The target is single-stranded DNA-binding protein.

Target sequence: MNSATLIGRLTRDPELRYLPNGGTAVCRFSLAVDKDLSREKRQEFESKGQPTADFINIVVWGKQGEHCANYLGKGRLVAIQGRIQTGSYTAADGTKRYTTDVIGERVEFLEWNDSSSRNTNIDSNTRTESDEFIGDGFHPVDEDDIPF

Starting binder: SDEEMEMMMKVYAKLKKKMAKFAEENGAEAYGAVYGTNPGDPNAAYYSEVFWNMFFKSYEEVLAEQ

Predicted complex (target, then binder):
Amino acid sequence: MNSATLIGRLTRDPELRYLPNGGTAVCRFSLAVDKDLSREKRQEFESKGQPTADFINIVVWGKQGEHCANYLGKGRLVAIQGRIQTGSYTAADGTKRYTTDVIGERVEFLEWNDSSSRNTNIDSNTRTESDEFIGDGFHPVDEDDIPF
Amino acid sequence: SDEEMEMMMKVYAKLKKKMAKFAEENGAEAYGAVYGTNPGDPNAAYYSEVFWNMFFKSYEEVLAEQ
């Protein structure tokens, strides 16, 4: 069984490419995943200069990969469920270095009000234009069926 | 799907081998550079191209084995 569930923030903007086989999307990015520390322990690590996050490389394929590239950016909070892929290489000093990546199966966006969604507030103002047809402010037709 | 995940795992396994070879030939720092760990690096666009080129080659190899 190989399964990982991660919650973290992107360390950089995602990269998106399309495969030549008909345009399957592939998206990559890196997550900073906070270590599971109590508030007190986290402050202790910070005071000692110890890292409080793990950094995990993520690749997401298909439609979800395209969504990641469109909706995510540096610093955005996301949940990833996927599979761990390991590897290794020999460094110039002769030591073996181990690598860990996650291939995402499912993505859940955990922040709804970042700066890239500013147009949502403009869409709310566009909703005001719909109210001009009614001429009485912000009550939907369904609310007319119910006194309150 | 399960089939898409198996395909992605095979492609990524080949990619990791290519990245390992790249790091052995160009130094350990080249591995991190290819993964784009510093977007402020003036060579970031070059390293991104290196990563994707290896990725597409890995994908082609998996298709040829089917």

Every structure and outcome here is a computational prediction, not a measurement.

## Mutant 1: V34L

Problem: The starting binder is our first reference, the design to beat. What does V34L in its helix 2 do?

Solution: It ranks better and becomes the reference. Both residues make a backbone hydrogen bond to target R28, so local contacts don't explain the gain. Elsewhere, binder Y12 picks up a hydrogen bond to target D101, which may contribute.

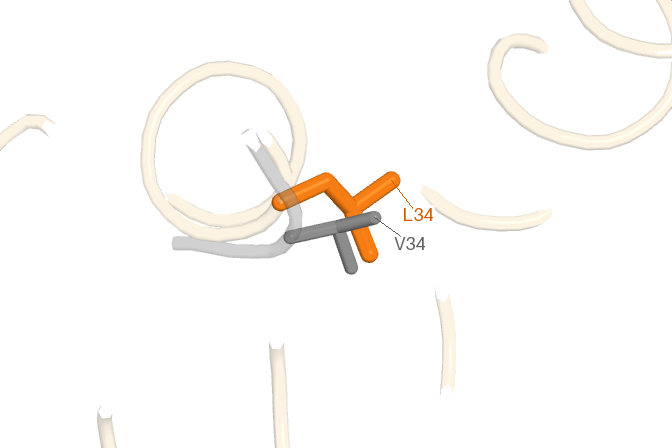
V34L, with the old side chain gray and the new one orange; target residues, blue in close-ups, are too distant to appear here. In every panel, a dashed line is a polar contact in that particular model; the text goes by what most predictions agree on, which may be fewer bonds.

## Mutant 2: V11G/A13K/E24D

Problem: How does helix 1 respond to V11G/A13K/E24D?

Solution: This mutant ranks far worse. Binder positions 11 and 13 had little contact to lose, but D24 trades a hydrogen bond with target T90's backbone for contact with target A92. The pose shifts, and binder M5 loses its packing. Glycine may destabilize the helix, though no mutation is isolated.

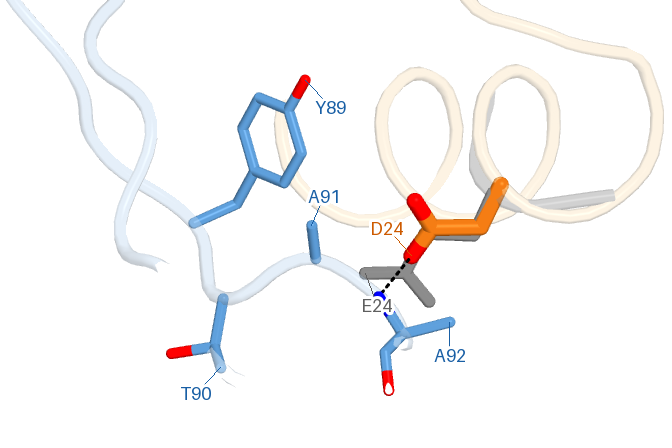
E24D near target Y89, T90 and A92, with the old binder overlaid on the new pose.

## Mutant 3: S48R

Problem: What happens with S48R in helix 3?

Solution: The ranking holds about level. Serine hydrogen-bonds to target E15; arginine rests against it instead, close to target R17. Repulsion between the arginines may cancel any benefit.

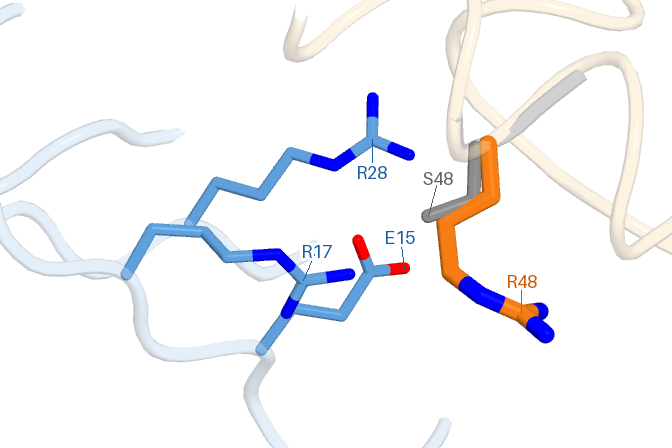
S48R beside target E15, R17 and R28.

## Mutant 4: A20I/E24I/L34V

Problem: Where does A20I/E24I/L34V, spanning helices 1 and 2, land?

Solution: It ranks worse. Binder position 20 keeps its contact with target Y89, and I24 joins it, giving up the hydrogen bond to target T90. L34V retains the backbone bond to target R28 but undoes an earlier gain. Any of the three could contribute.

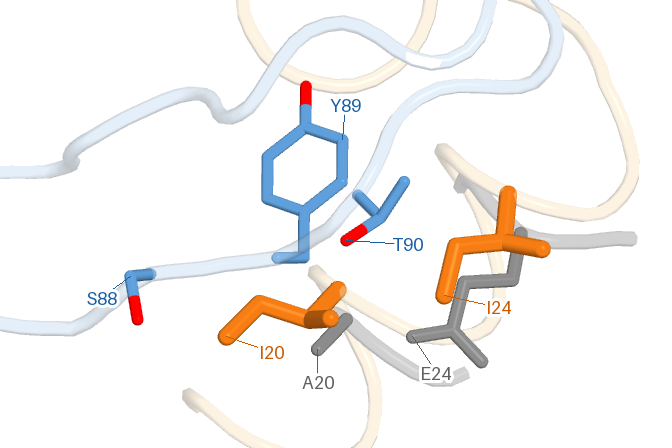
A20I/E24I near target S88, Y89 and T90.

## Mutant 5: Y12R

Problem: What comes of putting a charge on helix 1 with Y12R?

Solution: The design ranks far worse. Tyrosine lies against target V59, Q85, D101 and I103. Arginine forms a salt bridge with D101 and a hydrogen bond with Q85, but loses V59. This partly hydrophobic patch apparently prefers an aromatic ring.

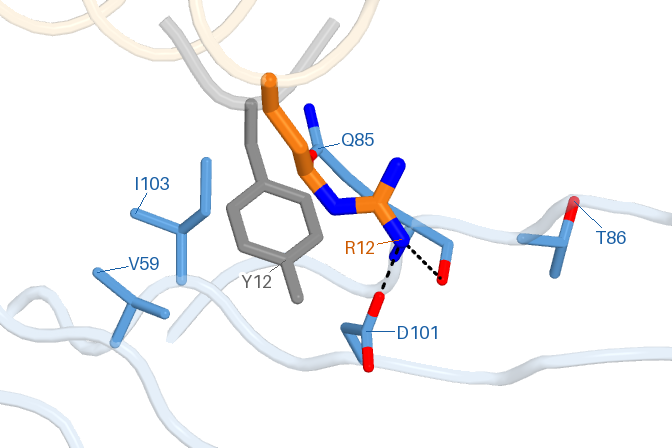
Y12R among target V59, Q85, D101 and I103.

## Mutant 6: F55V

Problem: How does F55V in helix 3 fare?

Solution: It ranks worse than the reference. Phenylalanine covers target L19, V26 and W61, whereas valine only grazes L19. It is probably too short to fill this hydrophobic patch.

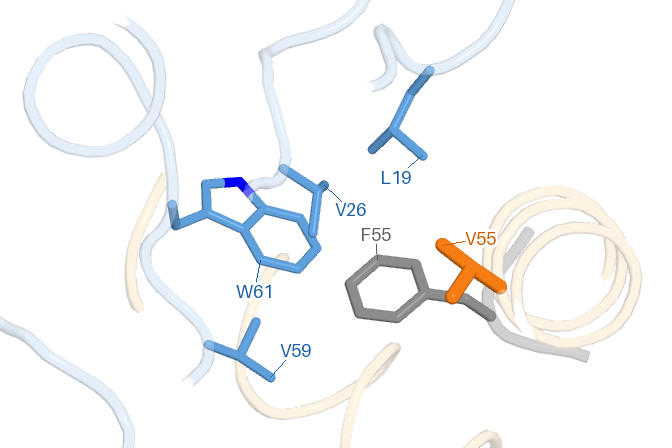
F55V facing target L19, V26 and W61.

## Mutant 7: M5Y/G36Y/F51D

Problem: What is the effect of M5Y/G36Y/F51D?

Solution: The result ranks far worse, and the binder cannot be placed reliably. Previously, helix 1's M5 met target R83, I103 and E105, loop residue G36 made a backbone hydrogen bond to target R12, and helix 3's F51 leaned on target R28. Crowding at the former glycine is one possibility, but the cause is unresolved.

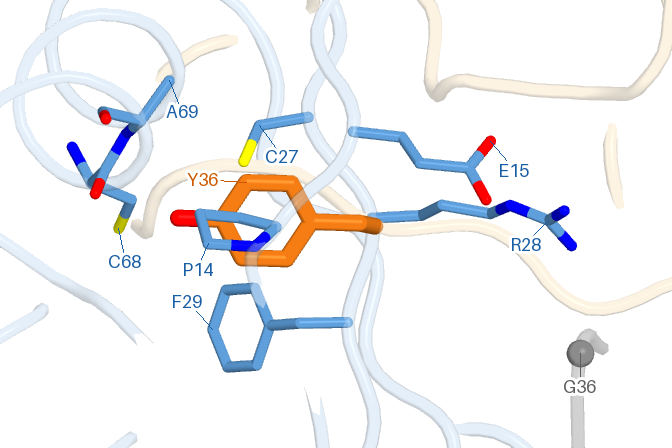
G36Y overlaid on the earlier pose, near target P14, E15, R28 and F29.

## Mutant 8: F55L

Problem: Back in helix 3, what does F55L do?

Solution: It ranks about the same. Leucine keeps target V26 while losing the ring's packing against target L19 and W61. Reaching farther than valine, it seems to supply enough hydrophobic bulk.

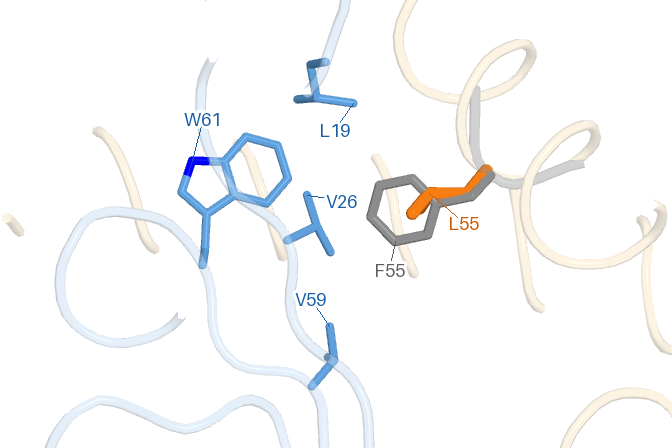
F55L facing target L19, V26 and W61.

## Mutant 9: F51W

Problem: Does enlarging a helix 3 ring with F51W matter?

Solution: The ranking is essentially unchanged, so the reference stays. Tryptophan keeps target R28 and adds target V59, but binder F55 loses target L19, perhaps offsetting that gain.

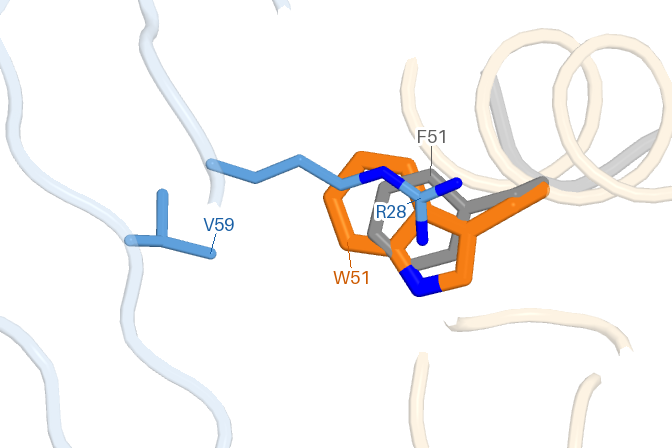
F51W beside target R28 and V59.

## Mutant 10: M8V

Problem: How does M8V in helix 1 compare?

Solution: Valine ranks worse. It retains methionine's contact with target W61 and adds target I103, while binder M9 loses target R83. The contacts offer no clear explanation; valine's poor fit in helices may matter.

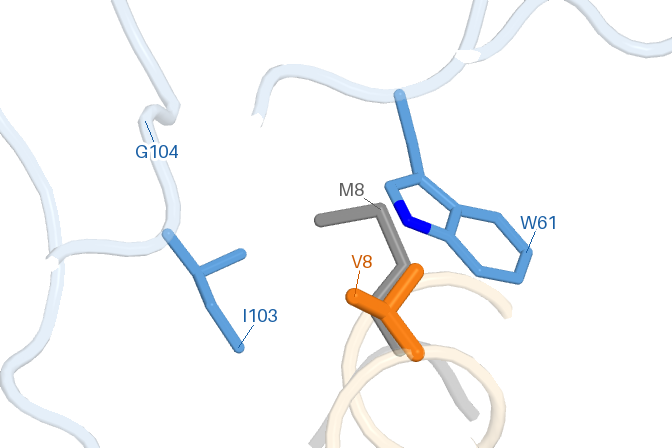
M8V near target W61, I103 and G104.

## Mutant 11: G27Y

Problem: What follows from G27Y, in the loop after helix 1?

Solution: The mutant ranks worse. Glycine had no lasting contact; tyrosine reaches target Y89, but binder A23 and Y31 lose their hold on that ring. The newcomer may displace them or strain the loop.

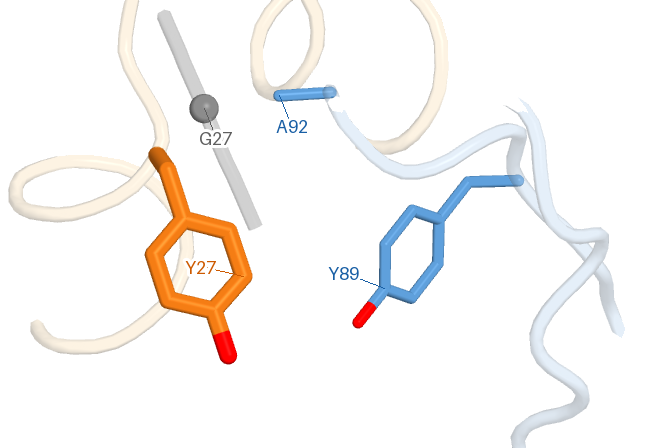
G27Y near target Y89 and A92.

## Mutant 12: Y35N/T37E/F51W

Problem: What does the combination Y35N/T37E/F51W do?

Solution: It ranks better, and all three mutations enter the reference. In helix 2, N35 keeps target N57, gives up target D101 and makes a backbone hydrogen bond to target R12. Loop position 37, previously free, now brushes target N57, and binder W51 again adds target V59. F51W alone was neutral, suggesting that the other mutations, or the combination, matter.

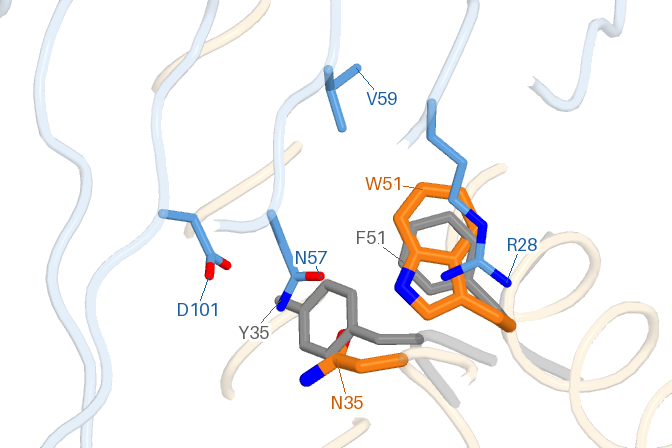
Y35N/F51W with target R28, N57, V59 and D101.

## Mutant 13: M9E/K16A/Y31T

Problem: How do helices 1 and 2 take M9E/K16A/Y31T?

Solution: The trio ranks far worse, and the pose shifts. Binder position 9 exchanges packing against target R83, Q85 and I103 for a salt bridge to R83. Binder A16 touches target G87 but lacks lysine's bonds to target T99 and D101. Binder T31 hydrogen-bonds to target Y89, replacing tyrosine's packing there and on target T99. Lost nonpolar surface is a plausible cause, though the effects cannot be separated.

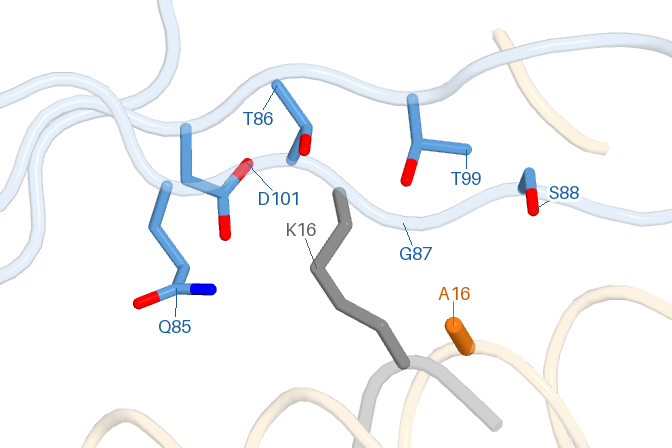
K16A near target T86, G87, T99 and D101.

## Mutant 14: P39E

Problem: What does the loop mutation P39E change?

Solution: Very little: it ranks about level with the reference. Neither residue stays in contact with the target, which probably explains the indifference.

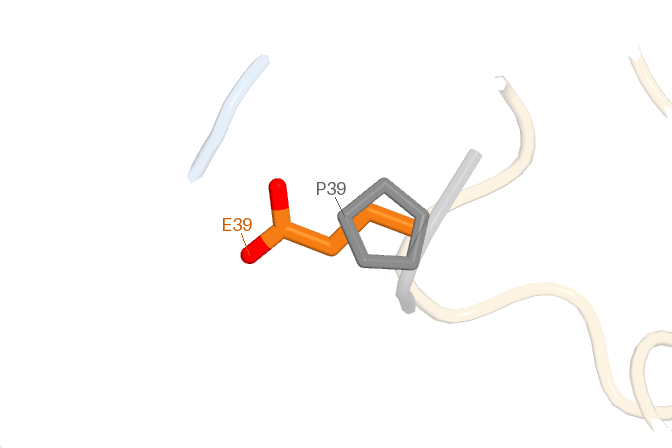
P39E, with no target residue near enough to show.

## Mutant 15: M9R/Y12F/F56R

Problem: Where does M9R/Y12F/F56R, in helices 1 and 3, rank?

Solution: It ranks worse. Binder R9 only skims target Q85 and I103, where methionine packed. Binder F12 keeps the ring contacts but cannot hydrogen-bond to target D101. Binder R56 abandons target R17 and L19. Both arginines replace residues facing target arginines, so repulsion is possible, but no single mutation can be blamed.

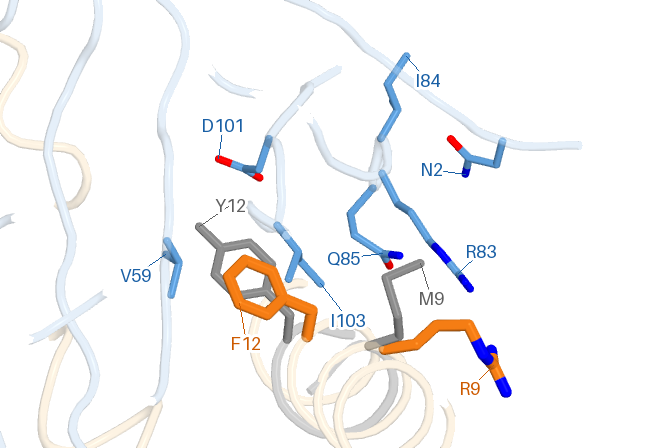
M9R/Y12F among target V59, R83, Q85, D101 and I103.

## Mutant 16: K16Q

Problem: What happens when K16Q removes a charge from helix 1?

Solution: Glutamine ranks better and joins the reference. Lysine touched target T86, hydrogen-bonded to target T99 and formed a salt bridge with target D101; glutamine makes only glancing contacts there. These losses don't explain the gain, although partly burying lysine's charge may have cost more than its bonds returned.

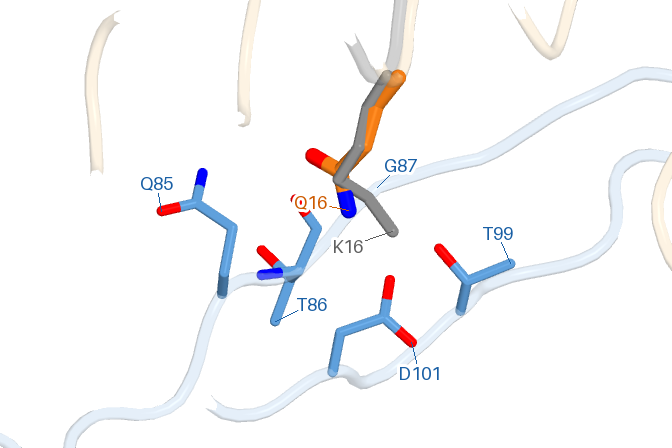
K16Q near target T86, T99 and D101.

## Mutant 17: D2E

Problem: How does D2E, at the start of helix 1, fare?

Solution: The ranking stays about the same, and D2 is retained. Either acid forms a salt bridge with target R83. Glutamate also approaches the negative target E105, so its extra reach seems to offer nothing.

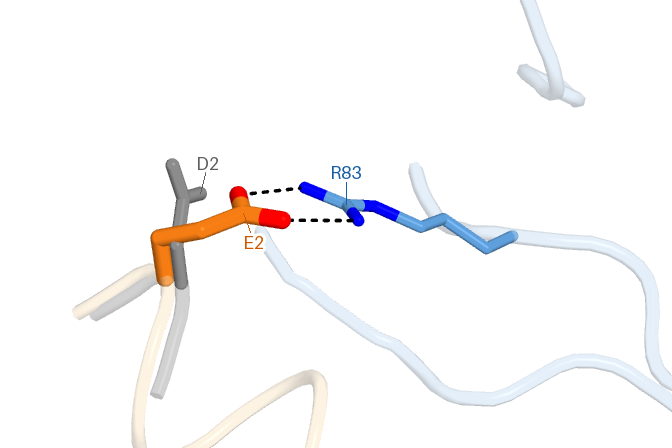
D2E beside target R83.

## What the predictions favor

The best design is mutant 16, which carries K16Q/V34L/Y35N/T37E/F51W and ranks far better than the start, with a confidently predicted interface.

Final binder: SDEEMEMMMKVYAKLQKKMAKFAEENGAEAYGALNGENPGDPNAAYYSEVWWNMFFKSYEEVLAEQ

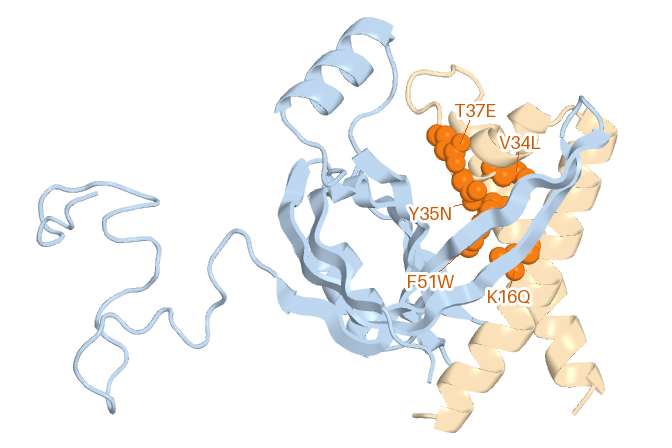
The final complex, with the target pale blue, the binder pale orange and side chains that differ from the start as orange spheres.

The predictions favor a largely hydrophobic binder face edged with polar contacts. On helix 1, methionines 5, 8 and 9 gather around target I103, while Y12 supplies a ring against target V59 and a hydrogen bond to target D101. Position 2 accepts either acid, and position 16 favors glutamine over lysine. On helix 2, Y31 covers target Y89, and leucine is preferred to valine at 34; N35 is supported only together with binder E37 and W51.

Helix 3 contributes aromatics: W51 against target R28 and V59, W52 and F56 around target R17, and F55 and Y59 against target W61. Position 55 appears to need a sizeable hydrophobic residue, with leucine tolerated.

The predictions argue against arginine at binder position 12, valine at 8 or 55, and tyrosine at 27. Charges at 9, 51 or 56 and bulk at 36 are also suspect, though tested only in combinations. Against this target, preserving hydrophobic packing looks more valuable for predicted binding than adding salt bridges.